# Nanobody variants against a Malikia spinosa PD(D/E)XK endonuclease domain-containing protein

Target sequence: MMADTVSAIRESSMIKSGALGELAAMKHFLSLGYEAYTAVTDSSTYDIILAKDGQLLRVEVKTTAARSRNNKGWVVHLKRVRPNKTQNKIHPFDSSRIDLLAVYITPLDRVVIFEARNLQQRSTLSILDGQLATLS

Starting nanobody, numbered sequentially along the chain: EVQLVESGGGLVQPGGSLRLSCTASGMRIGLYTVGWYRQAPGNQRELAATISPDGSTTYADSVKGRFTISRDKNTVYLQMNSLKPEDTAVYYCHLTGTVIFNGRSEYWGQGTQVTVSS

Structure prediction before any mutation:
């Protein structure tokens, strides 16, 4: 019952899904010993700032519940659609503005972290079930 | 491609000390659980020590009190004191955790040889 209610809310409101992902990511980073800070403004390029040992890291959070077509993993969409008067343009993920991408896999209640520098120009990511099995 | 690089191995007399280092370009080692594993000829690779992102550590019974794992900036060290001939092995750095990098969920270094003999 609770899972069905959460799924319906998640499907009806992307704002709530994004907030759950950010909270899950912050909890995860706290458990790794980081301080975590959120932006005051809603238009920030990144969702979380982490601090530890005098270093700052910029984090973007994505949330997914989507299985891959072959049903062997989870898919995360990185592209952003930018409306324009004559056509919609799809912008590749610009990883140069962040240090980490945190992905919250909602059905699993799990956070997976990517080093952003190797994600430049990608439109999607896959998180394979086999990879999840080897993560701690 | 990014690789884990171990260094600090070598030949040492029993009772001596060595300090191994593990570094990687393009990875933030502090996000990972880092393990030092070792493998003597003819044996399976075995865990010697780990350090988690929050700084907590574990040690195999065979090295407790003699080995210390630590992290400073983007380098993980294994201080090995009171070395014994049975510590002779290739030592490997291993990264795992909740991070996927270049499509992989774990990374192994190439290894550094530690030889303890007279």
């Amino acid at each position: 019952m609770m899972a069905d209610t959460v799924s319906a809310i998640r499907e009806s409101s992307m704002i709530k899904s994004g907030a759950l992902g950010e909270l899950a990511a912050m909890k995860h980073f706290l458990s790794l010993g980081y301080e975590a800070y959120t932006a005051v403004t809603d238009s920030s390029t990144y969702d979380i700032i982490l601090a530890k040992d005098g270093q700052l890291l910029r984090v973007e959070v994505k949330t997914t519940a989507a299985r891959s077509r072959n049903n062997k993993g989870w898919v995360v969409h990185l592209k952003r659609v930018r409306p324009n008067k004559t056509q919609n343009k799809i912008h590749p993920f610009d990883s140069s503005r962040i240090d980490l991408l945190a992905v919250y896999i909602t059905p699993l209640d799990r956070v997976v972290i990517f080093e952003a520098r190797n994600l430049q120009q990608r439109s999607t990511l896959s998180i394979l079930d086999g990879q999840l099995a080897t993560l701690s | 491609e990014v690789q884990l690089v171990e260094s600090g191995g070598g030949l040492v007399q029993p009772g001596g000390s060595l300090r191994l280092s593990c570094t990687a370009s393009g990875m933030r080692i502090g996000l990972y659980t880092v393990g030092w594993y070792r493998q003597a000829p003819g044996n399976q690779r075995e865990l010697a020590a780990t350090i988690s992102p929050d700084g907590s550590t574990t040690y195999a019974d065979s090295v407790k009190g003699r080995f210390t794992i630590s992290r400073d900036k983007n380098t993980v060290y294994l201080q090995m004191n009171s070395l014994k001939p049975e510590d002779t092995a290739v030592y490997y750095c291993h990264l795992t955790g909740t991070v996927i990098f270049n499509g992989r969920s774990e990374y192994w270094g190439q290894g550094t040889q530690v030889t303890v003999s007279s």

All structures and binding outcomes here are predictions from modeled interfaces, not measurements.

## T98D

T98D, in CDR3, is expected to reduce affinity relative to the starting design. The threonine packs against target H28 and hydrogen-bonds to it, while its backbone pairs with target I113. Aspartate keeps the packing and pairing but loses the bond to H28, and binder G97 loses its backbone bond to target S136. A carboxylate, normally unable to donate hydrogen bonds, may suit this site poorly.

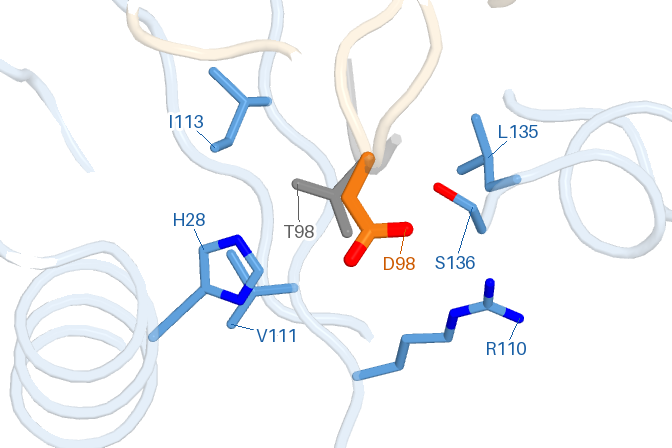
T98D near target H28, I113 and S136, with the old side chain gray, the new one orange and target residues blue. In every panel, a dashed line is a polar contact in that particular model; the description keeps to bonds found in a majority of the models.

## T98D/R104N

Pairing T98D with R104N, also in CDR3, is likewise expected to weaken binding. D98 now forms a salt bridge with target R110, and binder Y32 bonds to target E115, but the same hydrogen bonds to target H28 and S136 are missing. Position 104 goes from grazing target Q131 to making no steady contact. The starting design remains the incumbent.

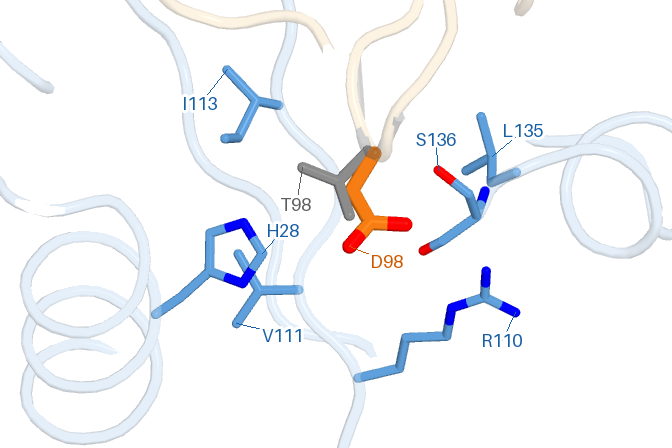
T98D in the T98D/R104N variant, near target H28, R110 and I113.

## N102H

Predicted affinity is essentially unchanged by N102H in CDR3. Histidine packs against target N118, which the asparagine only brushes, but the added contact brings no clear benefit and the mutation is not kept.

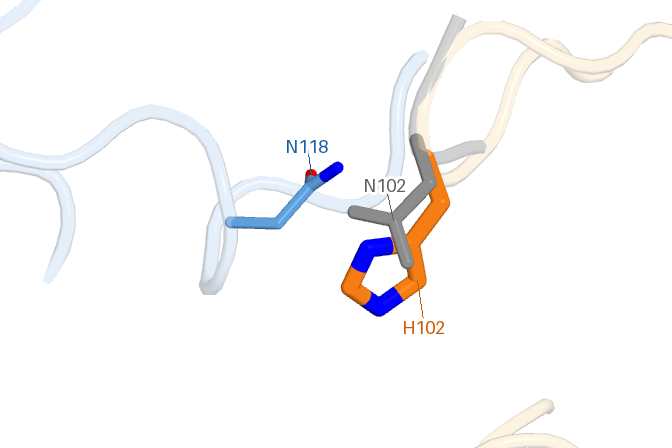
N102H beside target N118.

## P53E

P53E, in CDR2, is expected to lower affinity. Glutamate retains the proline's packing on target L32 and backbone bond to target K52, and adds a hydrogen bond to target S136. Binder I100 gains a backbone bond to target E115 but leaves target Q131, while binder G97 loses its bond to S136. Proline's rigidity may matter more than the new bonds.

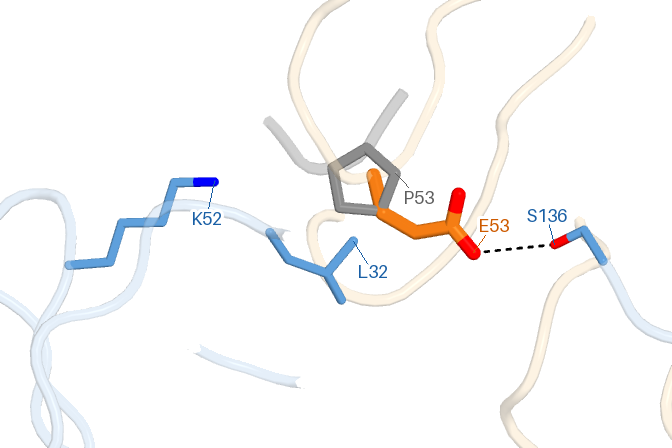
P53E with target L32, K52 and S136.

## T98P/R104Y

A large drop in affinity is expected from the CDR3 pair T98P/R104Y, and the complex cannot be modeled with confidence. Proline lacks an amide hydrogen and restricts the backbone, so it could disrupt the pairing of position 98 with target I113. Tyrosine replaces an arginine that scarcely reaches the target, but its share of the loss is unknown.

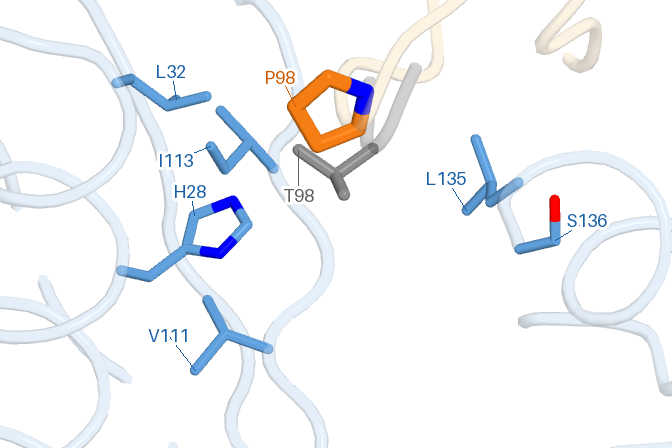
T98P near target H28, V111 and I113.

## T98N

T98N is expected to enhance affinity and becomes the incumbent. Asparagine preserves the threonine's contacts with target H28 and I113 and adds a hydrogen bond to the backbone of target V111. Binder Y32 and the backbone of binder I100 also bond to target E115, although I100 slips off target Q131. Asparagine is about the size of aspartate, so its advantage plausibly comes from being neutral and able to donate hydrogen bonds.

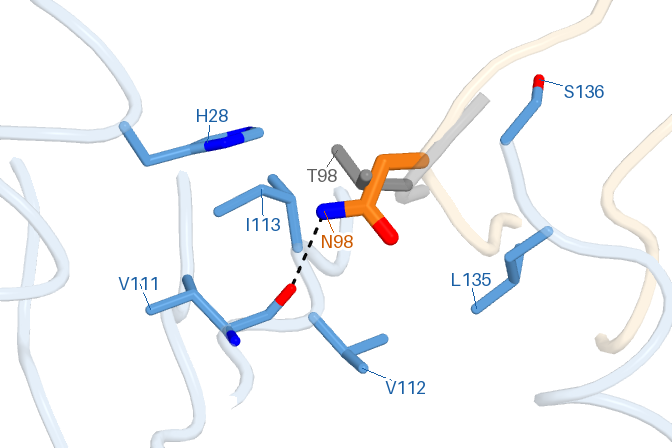
T98N with target H28, V111 and I113.

## G30N

G30N, in CDR1, leaves expected affinity about level with the T98N incumbent and is not adopted. Both residues only skim target Y34. Binder L31 loses its packing on Y34 and binder N98 its hydrogen bond to target H28, while binder framework residue R71 moves away from the like-charged target K52. These changes may offset one another, or each may count for little.

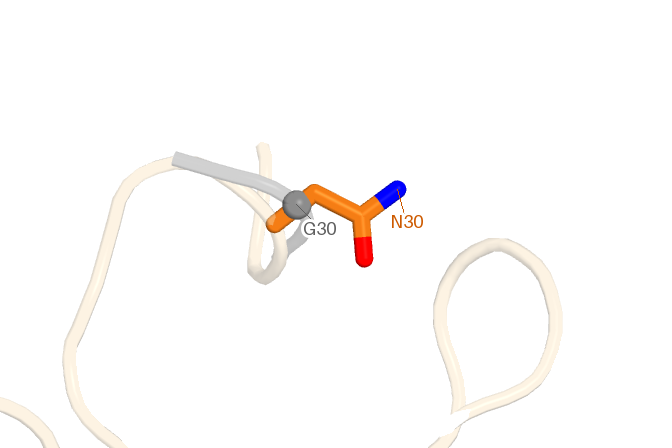
G30N, with no target residue close enough to be drawn.

## G97A

For G97A in CDR3, the prediction is a sharp reduction in affinity. The glycine bonds backbone to backbone with target S136, whereas alanine loses that bond and merely grazes target L135. Binder S105 also comes off L135, and binder Y32 loses its bond to target E115. So large an effect from a methyl group suggests that the loop needs glycine's small size or backbone freedom.

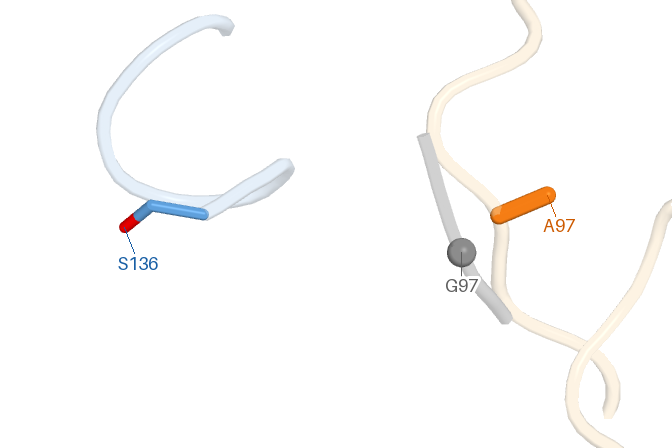
G97A next to target S136.

## L31V

Little change in affinity is expected from L31V in CDR1. Leucine packs on target Y34, L100 and E115, while the shorter valine makes only glancing contact with target Y34, L57 and L100. Binder R28 also loses its salt bridge to E115. These losses appear tolerable, but the incumbent keeps leucine.

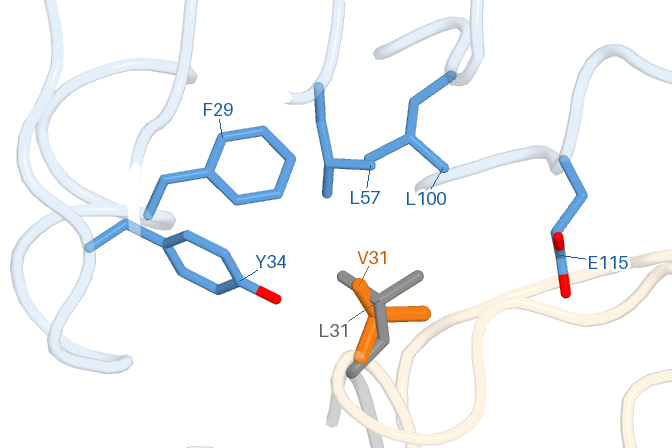
L31V among target Y34, L57, L100 and E115.

## F101W

F101W, in CDR3, is expected to reduce affinity. Phenylalanine lies against target E115, R117 and N118, but tryptophan packs only on E115. The hydrogen bonds from binder Y32 to E115 and from binder N102 to N118 also disappear. The larger ring probably fits this polar surface less well.

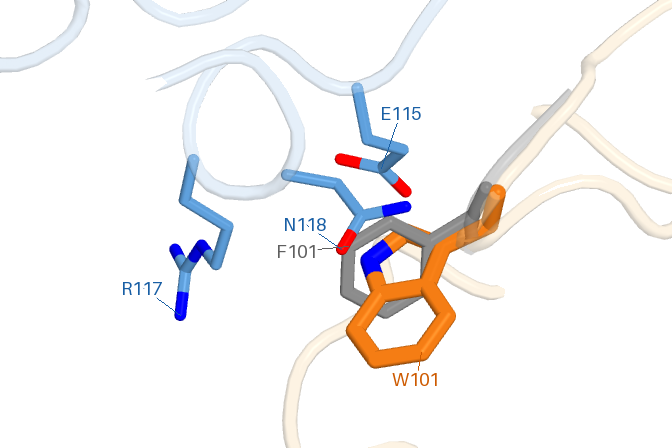
F101W beside target E115, R117 and N118.

## S105Y

Weaker binding is predicted for S105Y in CDR3. Tyrosine keeps the serine's hydrogen bond to target T134 and its packing on target L135, and also packs on T134. Binder N102 settles against target N118, while binder Y32 loses its bond to target E115. With so much retained or gained, the contacts offer no clear explanation.

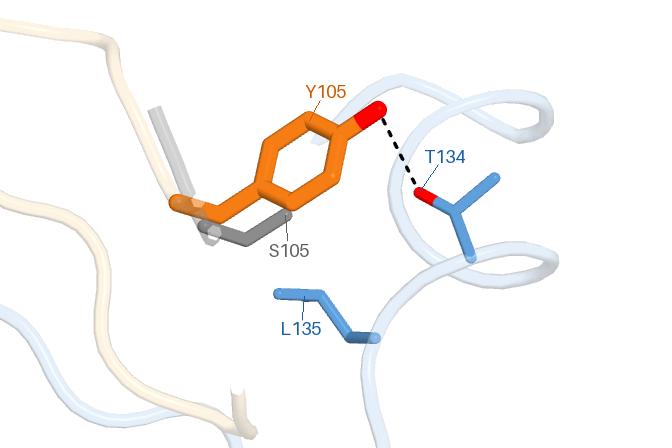
S105Y with target T134 and L135.

## N98P/F101H

N98P/F101H is expected to reduce affinity greatly, and no reliable binding arrangement emerges. Proline removes the amide side chain that bonds to target H28 and V111, and again may disturb the pairing with target I113. Histidine changes the ring that faces target E115, R117 and N118. Neither mutation is isolated, though both variants with proline at 98 fare very poorly.

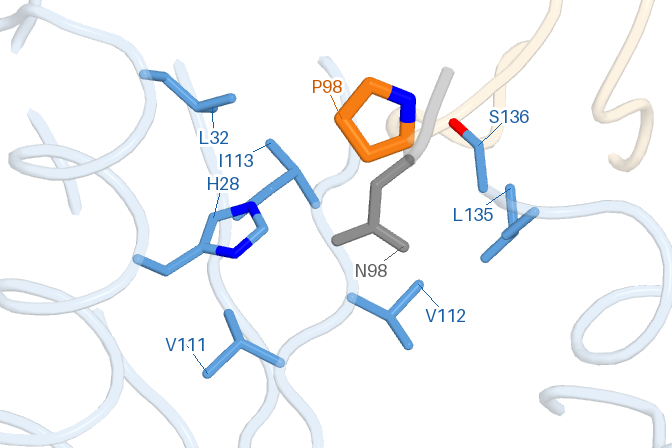
N98P near target H28, V111 and I113.

## P53Y

Expected affinity falls steeply with P53Y. Like proline, tyrosine packs on target L32 and bonds through its backbone to target K52. Neighboring binder D54, however, stops packing on L32, and binder R71 moves away from K52. These modest shifts hardly account for the size of the loss, but as with glutamate, CDR2 may miss the shape that proline imposes.

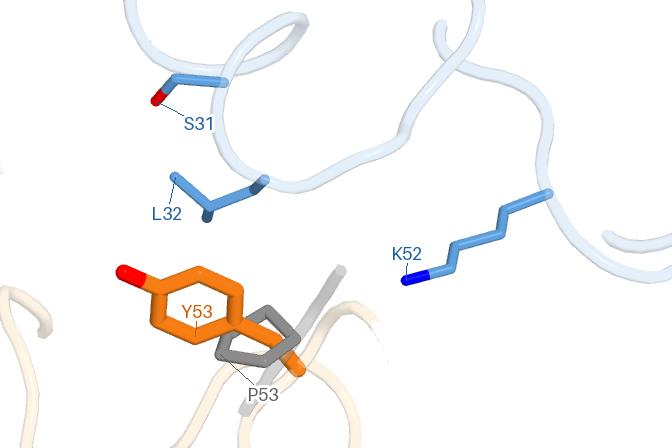
P53Y beside target S31, L32 and K52.

## P53V/S105L

P53V/S105L is also expected to bind far more weakly than the incumbent. Valine retains the proline's contacts with target L32 and K52. Leucine packs on target Q131 and L135 but cannot make the serine's hydrogen bond to target T134, and binder I100 loses contact with L135. Leucine may be competing with I100 for that surface, though either mutation could be responsible.

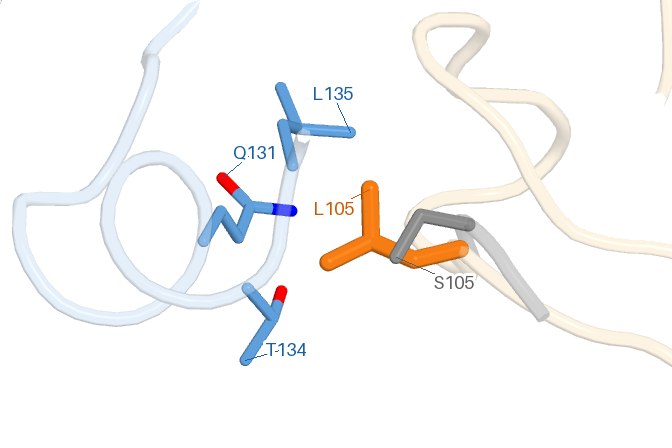
S105L with target Q131, T134 and L135.

## F101N/N102G

Together, F101N/N102G are expected to enhance affinity, and both join T98N in the incumbent. N101 gives up the phenylalanine's packing on target R117, keeps contact with target E115 and N118, and takes over the hydrogen bond to N118 from position 102, where glycine now hardly meets the target. The backbone of binder G26 also bonds to N118, and binder I100 regains target Q131. A smaller polar side chain and a more flexible turn may both help, but their effects cannot be separated.

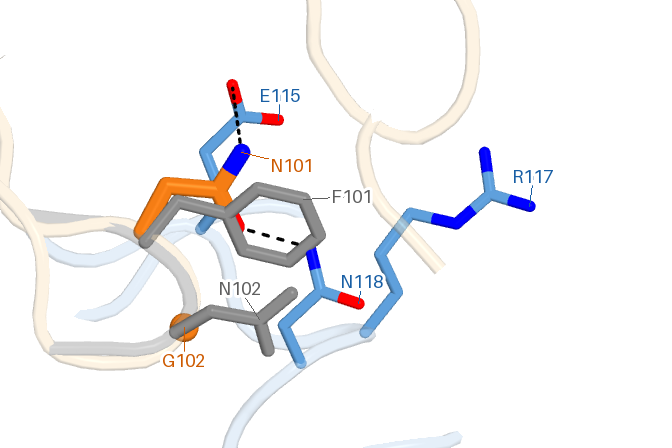
F101N/N102G beside target E115, R117 and N118.

## I100R

I100R, in CDR3, is expected to cut affinity severely, leaving no trustworthy model of the complex. The isoleucine packs among target V112, F114, Q131 and L135, while its backbone pairs with target I113 and E115. A long, charged arginine is probably incompatible with this largely hydrophobic site.

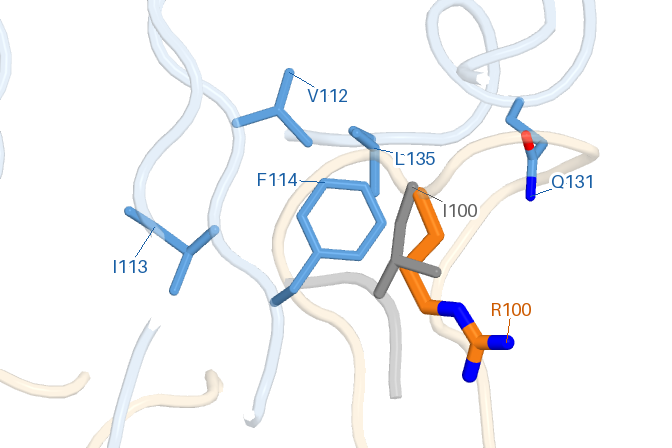
I100R laid onto the earlier design's pose, among target V112, F114, Q131 and L135.

## D54P/I100T

Much lower affinity is also predicted for D54P/I100T, whose placement on the target is uncertain. D54, in CDR2, packs on target L32 and shares a backbone hydrogen bond with it, which proline could disrupt. Threonine keeps isoleucine's branching but offers a smaller, more polar surface to target V112, F114 and L135. Either change could explain the loss.

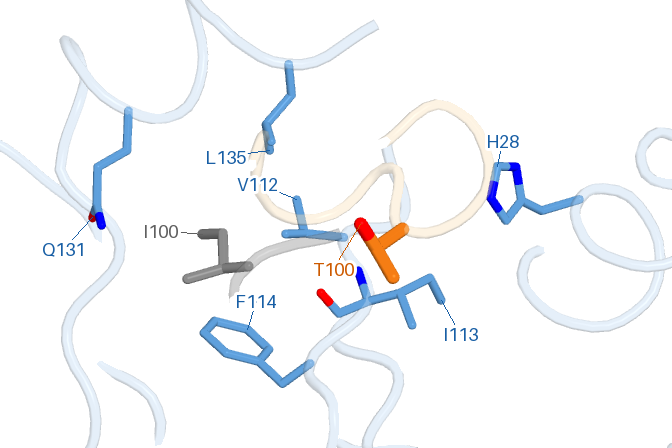
I100T laid onto the earlier design's pose, near target V112, F114 and L135.

## R28H

R28H, in CDR1, is expected to enhance affinity and is carried forward. The arginine packs on target L57, D99 and E115 and forms salt bridges with both acids. Histidine leaves D99 but keeps the other packing and the backbone bond to E115, and its side chain hydrogen-bonds to E115. Binder R71 gains a salt bridge with target D53, while binder G26, L31 and D54 lose their bond to target N118, packing on E115 and packing on target L32, respectively. A compact ring may fit better here, or the gain may arise at R71.

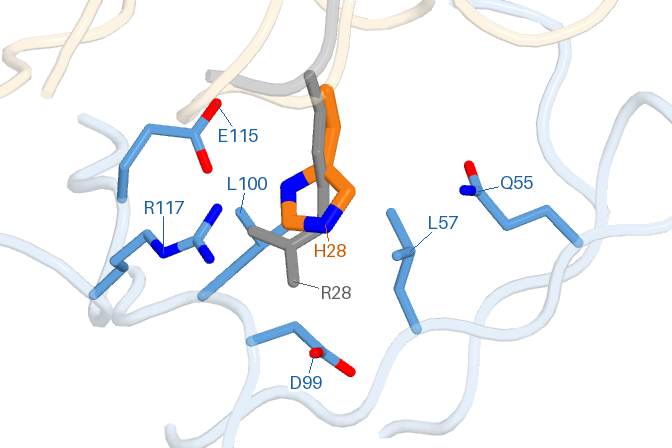
R28H with target L57, D99, E115 and R117.

## The resulting design

The best design overall is R28H/T98N/F101N/N102G. It is expected to bind far more strongly than the starting nanobody, and its interface is modeled with confidence.

Final sequence: EVQLVESGGGLVQPGGSLRLSCTASGMHIGLYTVGWYRQAPGNQRELAATISPDGSTTYADSVKGRFTISRDKNTVYLQMNSLKPEDTAVYYCHLTGNVINGGRSEYWGQGTQVTVSS

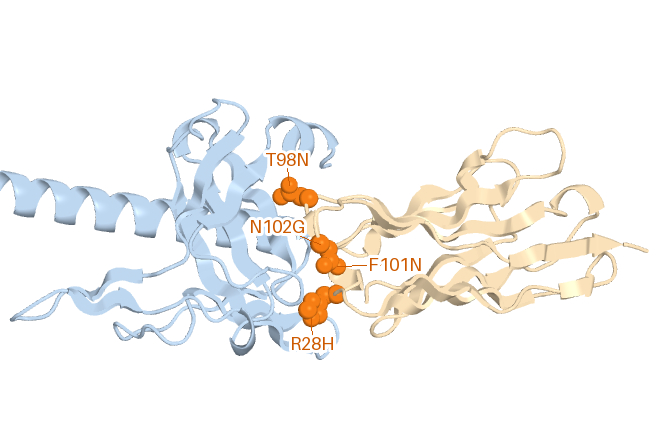
The whole final complex, with the target pale blue, the binder pale orange and the side chains that differ from the start as orange spheres.

## What the predictions favor against this target

The predictions favor a CDR3 whose backbone pairs with the target strand at I113 and E115. Along it, they prefer glycine at binder 97 against target S136, a neutral asparagine at 98 reaching target H28 and V111, and hydrophobic isoleucine at 100 against target V112, F114 and L135. Asparagine at 101 with glycine at 102 suits the polar surface around target N118, and a small serine at 105 suits target T134.

In CDR2, binder P53 and D54 meet target L32, and the proline is preferred to every replacement tried. In CDR1, histidine at binder 28 is favored over arginine beside target L57 and E115, while positions 30 and 31 tolerate the changes tested.

The modeled results argue against alanine at binder 97, aspartate at 98, arginine at 100, tryptophan at 101 and tyrosine at 105. Proline at 98 or 54, threonine at 100 and leucine at 105 are also suspect, though they appear only in paired mutations. Extra packing or a new salt bridge does not by itself bring higher predicted affinity, and preserving the backbone fit appears to be the safer priority.